Engineer: The target is an MmcQ/YjbR family DNA-binding protein from Bacillota: MNRNNFINYLQQEYICDVDYPWEKYPDYVVIRRRDNQKWFAGIFAIKGYQLGQDTNEPMDVVNLKCEPDLIPNLIRESGIYPAYHMNKQHWISMDIERYEDIEKLKMLVDMSYRLVGKK

The starting binder is a nanobody: QVQLQESGGGLVQAGGSLRLSCAASGRTDAFDEMGWFRQAPGKEREFVAAISLDGGSTKYVDSVKGRFTISRDNSKNTVYLEMNSLKPEDTAVYYCGAMSELFGDDDLVALSEYWGQGTQVTVSS

Co-folded model of the target and the binder:
């Protein structure tokens, strides 16, 4: 799923705000729950080596909050990584364009949305 | 609206100490971590230290480890930076930042979501 289609999906399915909080990184976008302004999806334009890949090719990743117990198994899958920048015990990164199981991506987004709403 | 107010900057001789404070107000439920960043003249803003508002976990840039201590007052939404053994290289405008999660290992400056106005720290030789 490309970045723009993914952002459109989130805006259709969730009560959320799209925010570009970093002027230095104009391609970094966060999708915030409207009720608490916490982001449940962060979309970053990075290079493969920034996730430990042996490549300098660009990639779009989404950072999602995840149940800690699920992360060890999830990051074994191709296209799912320990989170870029975020706390790796609670977040994952997913390659939006290369990850093929769209239904699983949608389920992981829903988990992130629910988890950032818990206080 | 999130508002961050720094205080405690000033002029100090090398080897001296300062304590910075940052008070958060407004929608303090919009972030989970607070931290300190600094910008020397002609340089990019760099990460200094951060503290998680839940568990109190701390993170420091290597150049300040053992000299600076970040702490918090849970009752006041306030974080502190105790700066000891100050060096001329520590001269900068110090900014308070607030963010949703303590970011991991990398790119420490770019991801603060909210900023204070900054406070000047000048260390003379």
């Amino acid at each position: 799923m490309n970045r723009n289609n993914f952002i459109n999906y989130l805006q259709q399915e969730y009560i959320c705000d799209v925010d570009y909080p970093w002027e230095k990184y104009p391609d970094y976008v966060v999708i915030r729950r409207r009720d608490n302004q916490k982001w449940f999806a962060g979309i970053f334009a990075i290079k493969g080596y920034q996730l430990g890949q042996d490549t300098n090719e660009p990639m779009d990743v989404v950072n999602l909050k995840c149940e800690p117990d699920l992360i060890p198994n999830l990051i074994r899958e191709s296209g799912i990584y320990p989170a870029y920048h975020m706390n790796k015990q609670h977040w994952i990164s997913m390659d939006i364009e290369r990850y093929e199981d769209i239904e699983k991506l949608k389920m992981l987004v829903d988990m992130s949305y629910r988890l950032v709403g818990k206080k | 609206q999130v508002q961050l107010q720094e205080s405690g900057g000033g002029l100090v001789q090398a080897g001296g100490s300062l304590r910075l404070s940052c008070a958060a107000s407004g929608r303090t439920d919009a972030f989970d971590e607070m931290g300190w960043f600094r910008q020397a003249p002609g340089k990019e803003r760099e990460f200094v230290a951060a503290i998680s508002l839940d568990g109190g976990s701390t993170k420091y840039v290597d150049s300040v480890k053992g000299r600076f201590t970040i702490s918090r007052d849970n009752s006041k939404n306030t974080v502190y930076l105790e700066m000891n053994s100050l060096k001329p290289e520590d001269t900068a405008v110090y900014y308070c930042g607030a963010m949703s999660e303590l970011f991991g290992d990398d790119d420490l400056v770019a991801l603060s979501e909210y900023w204070g106005q900054g406070t000047q720290v000048t260390v003379s030789s």

Where do they meet?

Analyst: Mostly on target loops bearing aromatic residues (Trp22, Tyr25, Tyr28, Trp39, His85) and lysines (Lys24, Lys38, Lys88, Lys119), with Arg32 and Trp91 on strands. The binder's CDR3 provides most contacts. Numbering runs sequentially along each chain, without an antibody scheme. All structures and binding effects here are computed, not measured.

Engineer: With the starting binder as the template, what does p.Glu33Ala do?

Analyst: It is predicted to improve binding, and becomes the template. Neither side chain at this CDR1 position holds a target contact, although binder Glu113 gains packing against target Trp22. Any benefit is presumably indirect.

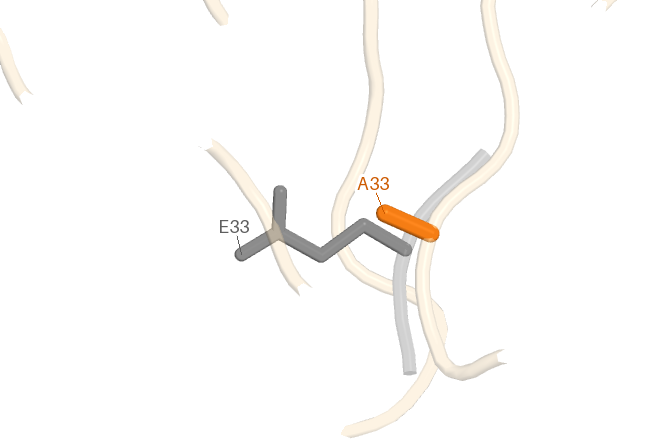
Close-up of p.Glu33Ala, with the old side chain gray and the new one orange; target residues, blue in these close-ups, are too distant to appear. Here and below, any dashes link polar atoms that lie close in one sampled model; a bond that most other predictions lack is treated as absent in the text.

Engineer: And p.Asp105Glu, in CDR3?

Analyst: Predicted binding weakens, so Asp105 stays. The aspartate has no stable partner, and the longer glutamate only grazes target Lys88. These contacts leave the decline unexplained.

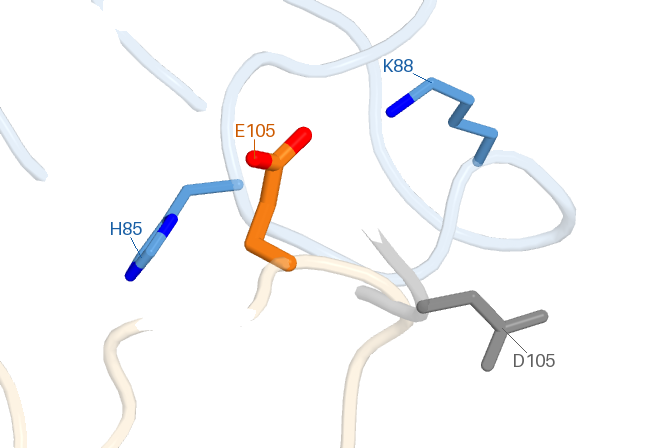
p.Asp105Glu near target His85 and Lys88, with the old binder laid onto the new pose.

Engineer: What about p.Glu101Asp/p.Phe103Thr/p.Asp107Ser/p.Leu111Met, all in CDR3?

Analyst: This design is predicted to strengthen binding greatly, and is the new template. The shorter Asp101 keeps packing and hydrogen bonding with target Trp91, trades packing on Met86 for Asn87, and adds a hydrogen bond to His90. Thr103 packs against target His85 as phenylalanine did, while Ser107 keeps the contacts with that ring but drops a bond to its backbone. Met111, like leucine, lies among target Trp22, Tyr25, Tyr28 and His85. Binder Leu102 also gains a backbone hydrogen bond with target Asn87. Smaller side chains may let the loop settle closer, but no single mutation can take the credit.

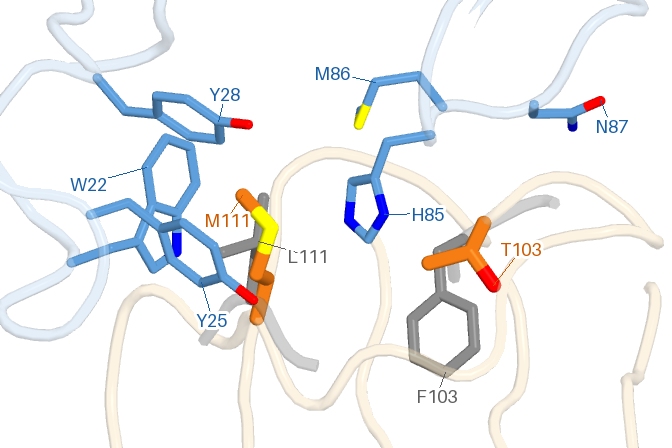
p.Leu111Met and p.Phe103Thr with target Trp22, Tyr25, Tyr28, His85, Met86 and Asn87.

Engineer: How does p.Asp29Tyr/p.Leu102Tyr fare?

Analyst: It is predicted to impair binding severely, and is dropped. In the template, CDR1's Asp29 brushes target Asn36 and Lys38, and CDR3's Leu102 bonds backbone to backbone with target Asn87. With both tyrosines, no reliable pose emerges. Bulk may be the problem, at either position.

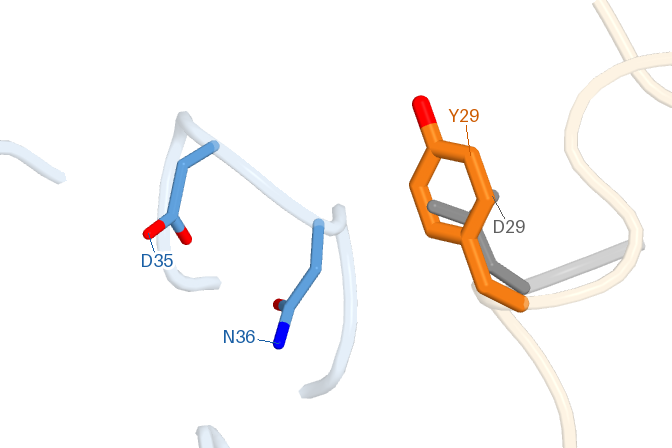
p.Asp29Tyr beside target Asp35 and Asn36.

Engineer: What happens with p.Asp54Asn/p.Thr103Leu/p.Val109Tyr/p.Ser112Lys?

Analyst: Predicted binding is far weaker, so the template stands. Asp54 in CDR2 had skimmed target Lys119, while CDR3's Thr103, Val109 and Ser112 met target His85, Tyr25 and Trp22 respectively. The new design cannot be placed with confidence. Removing an acid and adding a lysine could suit this lysine-rich site poorly, but the causes cannot be separated.

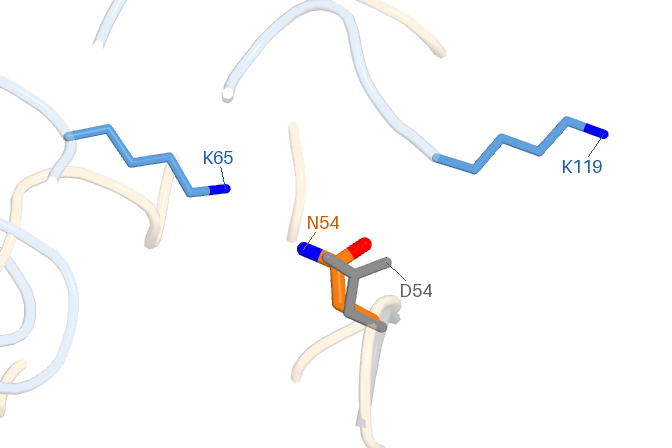
p.Asp54Asn near target Lys65 and Lys119, with the variant laid onto the earlier pose.

Engineer: And p.Asp29Ser/p.Ala30Ser, in CDR1?

Analyst: The pair is predicted to strengthen binding, and joins the template. Ser29 touches target Asn36 and Lys38 as lightly as aspartate did. Ser30 packs against target Gln37, where alanine only skimmed the loop. Small polar side chains plausibly suit this polar edge, though neither is tested alone.

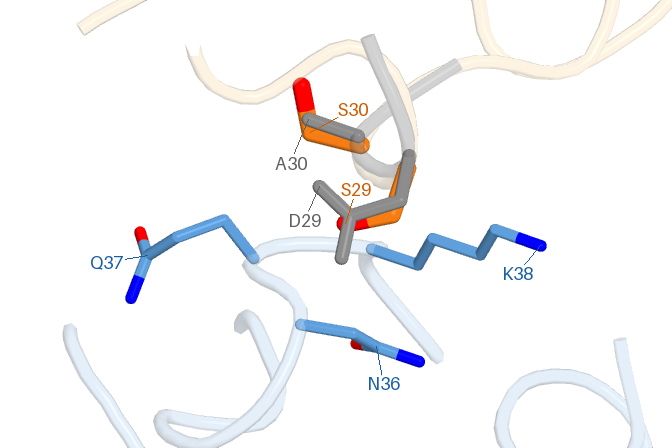
p.Ala30Ser and p.Asp29Ser with target Asn36, Gln37 and Lys38.

Engineer: What does p.Arg27His/p.Ala110Ile give?

Analyst: A large predicted loss of binding, so neither is kept. In CDR1, His27 loses arginine's packing against target Gln37. In CDR3, Ile110 reaches target Tyr25 and bonds through its backbone to Trp22, where alanine had no steady contact. However, binder Asp101 leaves target Trp91, and the backbone bonds from Leu102 and Gly104 to target Asn87 and His85 disappear.

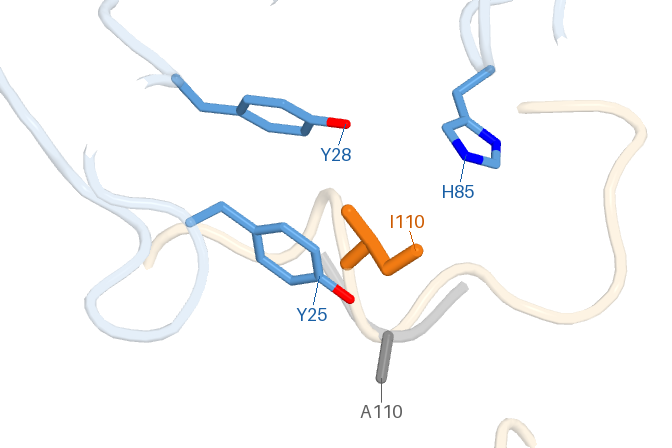
p.Ala110Ile beside target Tyr25, Tyr28 and His85.

Engineer: And p.Ala110Ile alone?

Analyst: That too is predicted to weaken binding sharply, and Ala110 stays. Isoleucine makes the same new contacts, but binder Met111 loses target Tyr25 and Thr103 loses target His85. The branched side chain seems to win its contacts at the expense of the rest of the loop.

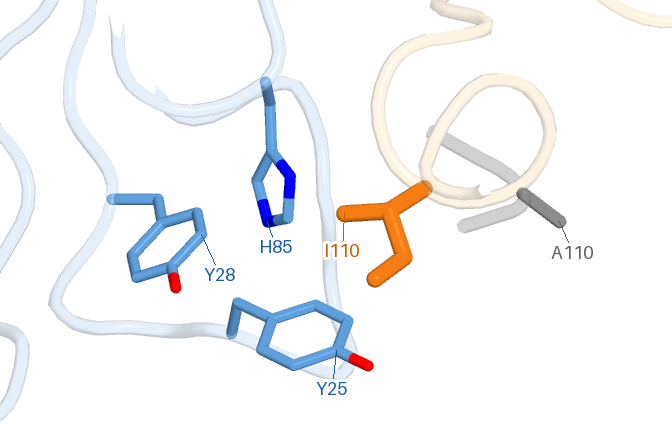
p.Ala110Ile alone, with target Tyr25, Tyr28 and His85.

Engineer: What about p.Gly55Asp/p.Ser112Thr?

Analyst: Binding is predicted to be much weaker, leaving the template unchanged. Position 55 in CDR2 has no lasting contact either way, and Thr112 keeps serine's backbone bond to target Trp22. Despite some gains elsewhere, binder Ser100 loses its hydrogen bond to target Trp39, Asp101 its packing on target Asn87, and Asp106 its salt bridge with target Lys88.

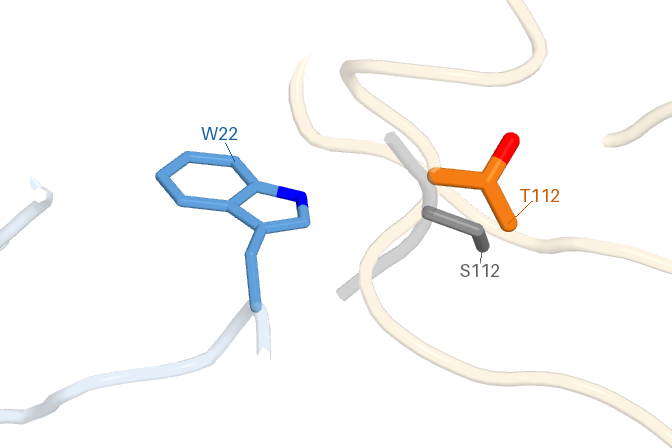
p.Ser112Thr beside target Trp22.

Engineer: How does p.Ala110Ile/p.Ser112Thr compare?

Analyst: It is predicted to impair binding and is set aside, though the drop is smaller than with isoleucine alone. Ile110 packs against target Tyr25 and His85, and both mutated residues bond through their backbones to target Trp22. Binder Ser100 loses its bond to target Trp39, and Asp101 its packing on target Asn87 and Trp91. The contacts do not explain the milder penalty.

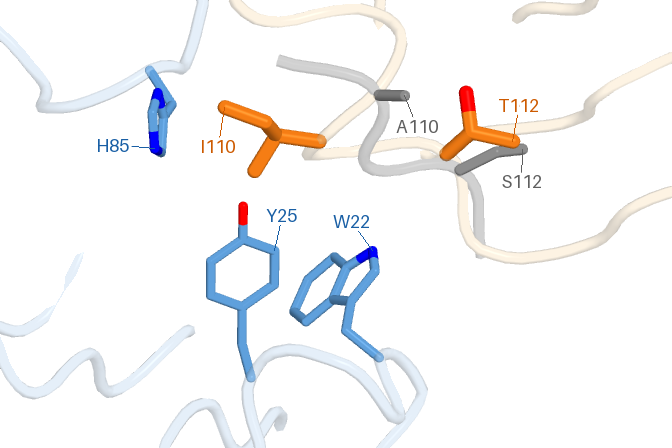
p.Ala110Ile and p.Ser112Thr with target Trp22, Tyr25 and His85.

Engineer: And p.Leu102Phe/p.Ala110Ile?

Analyst: Predicted binding falls steeply, so the template holds. Ile110 again reaches target Trp22, Tyr25 and His85, but Phe102 loses leucine's backbone bond to target Asn87. Binder Thr103 and Gly104 also let go of target His85, suggesting that this stretch of CDR3 shifts.

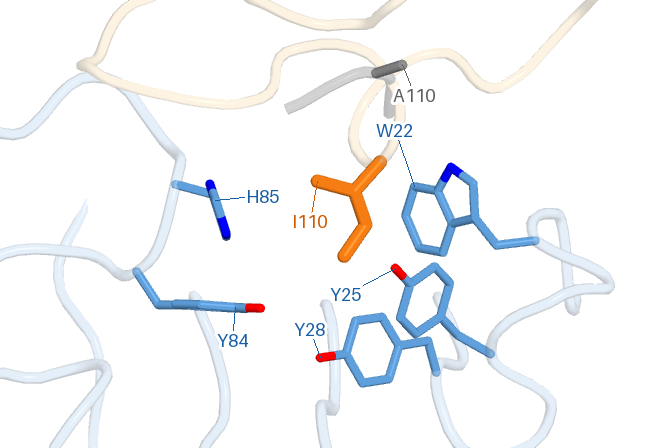
p.Ala110Ile with target Trp22, Tyr25, Tyr28, Tyr84 and His85, the old binder laid onto the new pose.

Engineer: What does p.Ser112Thr do by itself?

Analyst: It is predicted to weaken binding greatly, and serine stays. The backbone bond to target Trp22 survives, and binder Ala110 gains one too. Yet binder Ser100, Asp101 and Gly104 lose contacts with target Trp39, Asn87 and His85 respectively. Threonine branches next to the backbone, so its extra methyl may alter the loop's shape.

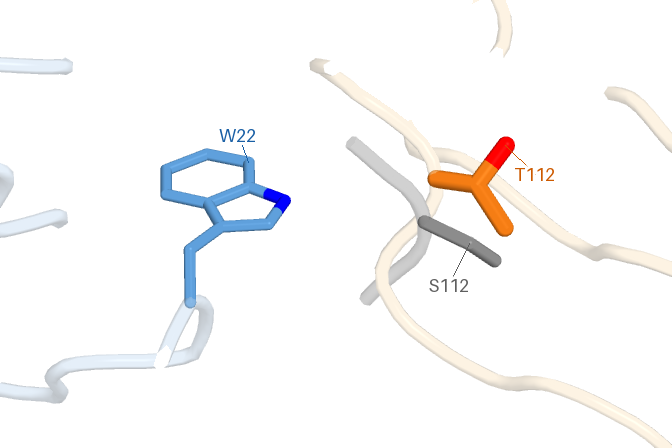
p.Ser112Thr alone, beside target Trp22.

Engineer: What about p.Arg27His/p.Ser100Ala?

Analyst: The prediction is weaker binding, and neither is carried forward. Here His27 keeps arginine's packing against target Gln37. Ala100, in CDR3, still rests on target Trp39 but has no hydroxyl to bond with it. The salt bridge from binder Asp106 to target Lys88 also goes.

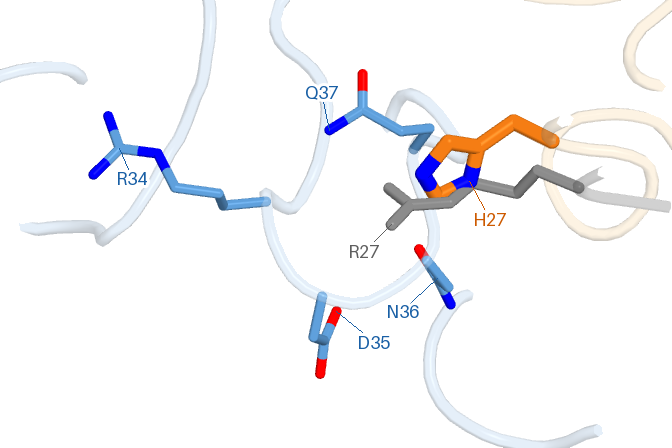
p.Arg27His with target Arg34, Asp35, Asn36 and Gln37.

Engineer: And p.Leu102Phe alone?

Analyst: It is predicted to impair binding heavily, so leucine remains. Phe102 merely grazes target Asn87 instead of bonding to its backbone, while binder Gly104 loses its bond to target His85 and Asp101 its packing on target Trp91. A side chain can matter even when the contact runs through the backbone: the ring probably disturbs the loop's placement, which would fit the tyrosine design too.

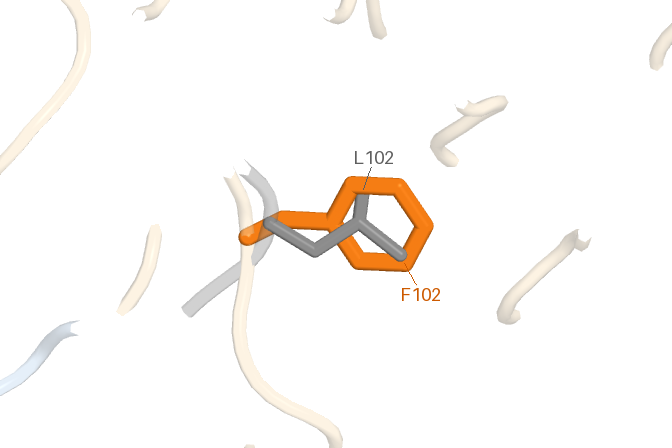
p.Leu102Phe, with no target residue close enough to draw.

Engineer: What does p.Ser100Ala do without another mutation?

Analyst: It weakens predicted binding, so Ser100 stays. Packing against target Trp39 persists without the hydrogen bond, and binder Asp101, Asp106 and Met111 lose contacts with target Asn87, Lys88 and Tyr25 respectively. The hydroxyl appears to help position CDR3, and its removal could account for the decline alongside p.Arg27His.

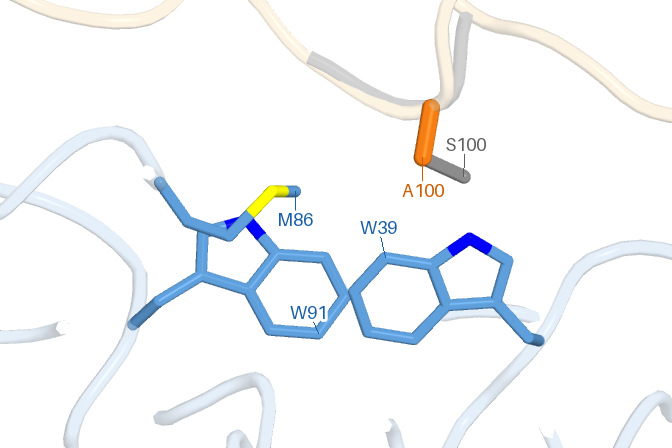
p.Ser100Ala with target Trp39, Met86 and Trp91.

Engineer: How about p.Asp54Ser/p.Leu102Phe?

Analyst: Much weaker binding is predicted, and the design is discarded. In this template, Asp54 packs and forms a salt bridge with target Lys119, and neutral serine does neither. Phe102 again loses target Asn87, while binder Thr103 and Gly104 lose target His85. Since phenylalanine is costly alone, the salt bridge's worth remains uncertain.

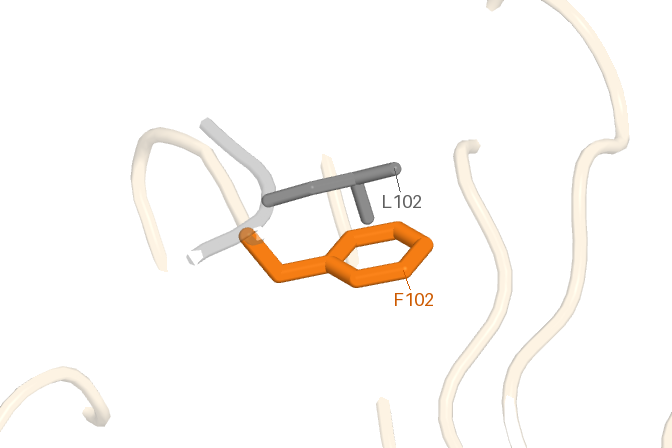
p.Leu102Phe, with no target residue within drawing distance.

Engineer: And p.Phe31Ile/p.Val109Ala/p.Met111Leu/p.Ser112Thr?

Analyst: Together they are predicted to impair binding markedly, and none is kept. Ile31 in CDR1 gives up a light touch on target Lys38, as Ala109 does on target Tyr25 and His85. Leu111 stays in the aromatic cluster and reaches target Phe44 and Met86, but loses Tyr25 and methionine's backbone bond to Trp22. Thr112 keeps its own bond to Trp22, while binder Gly104 loses target His85. Threonine alone carries a large penalty, so the others cannot be judged.

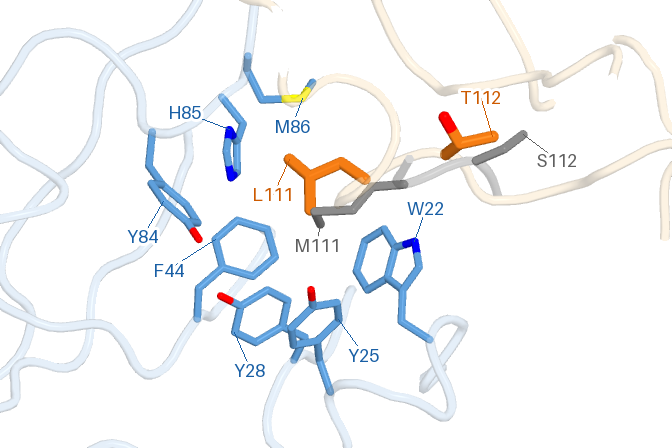
p.Met111Leu and p.Ser112Thr with target Trp22, Tyr25, Tyr28, Phe44, His85 and Met86.

Engineer: What does p.Asp32Thr do?

Analyst: It is predicted to weaken binding drastically, and Asp32 stays. This CDR1 aspartate forms a salt bridge with target Lys38, which neutral threonine cannot replace, and the design has no dependable pose. That suggests the charge pair helps anchor the binder.

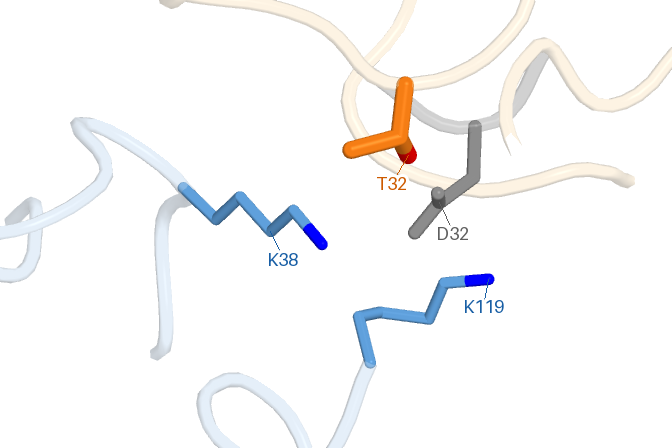
p.Asp32Thr near target Lys38 and Lys119.

Engineer: Which design is best overall?

Analyst: The one carrying p.Asp29Ser/p.Ala30Ser/p.Glu33Ala/p.Glu101Asp/p.Phe103Thr/p.Asp107Ser/p.Leu111Met. It has a confidently modelled interface and is predicted to bind far better than the start.

Its sequence is: QVQLQESGGGLVQAGGSLRLSCAASGRTSSFDAMGWFRQAPGKEREFVAAISLDGGSTKYVDSVKGRFTISRDNSKNTVYLEMNSLKPEDTAVYYCGAMSDLTGDDSLVAMSEYWGQGTQVTVSS

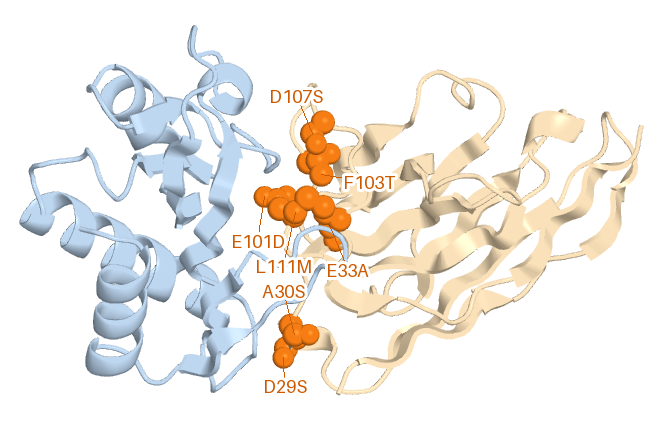
The whole final complex, target pale blue and binder pale orange, with side chains that differ from the start as orange spheres.

Engineer: So what does this target want from a binder?

Analyst: The predictions favor acids facing its basic residues, most clearly binder Asp32 opposite target Lys38. Framework Glu44, Asp54, Asp106 and Glu113 likewise pair with target Lys24, Lys119, Lys88 and Arg32, though their individual value is untested. Small polar residues at binder positions 29 and 30 suit the edge by target Gln37.

In CDR3, they favor Ser100's hydroxyl at target Trp39, a short acid at 101 by target His90 and Trp91, small polar residues at 103 and 107 against target His85, and a flexible hydrophobic side chain at 111 in the aromatic cluster. The preferences at 101, 103, 107 and 111 are supported only as a group. Binder Leu102 and Gly104 should keep their backbone bonds to target Asn87 and His85.

The predictions argue against an aromatic ring at 102, isoleucine at 110, threonine at 112, and losing the charge at 32 or the hydroxyl at 100. Extra bulk in CDR3 can add local contacts while costing those that appear to hold the loop in place.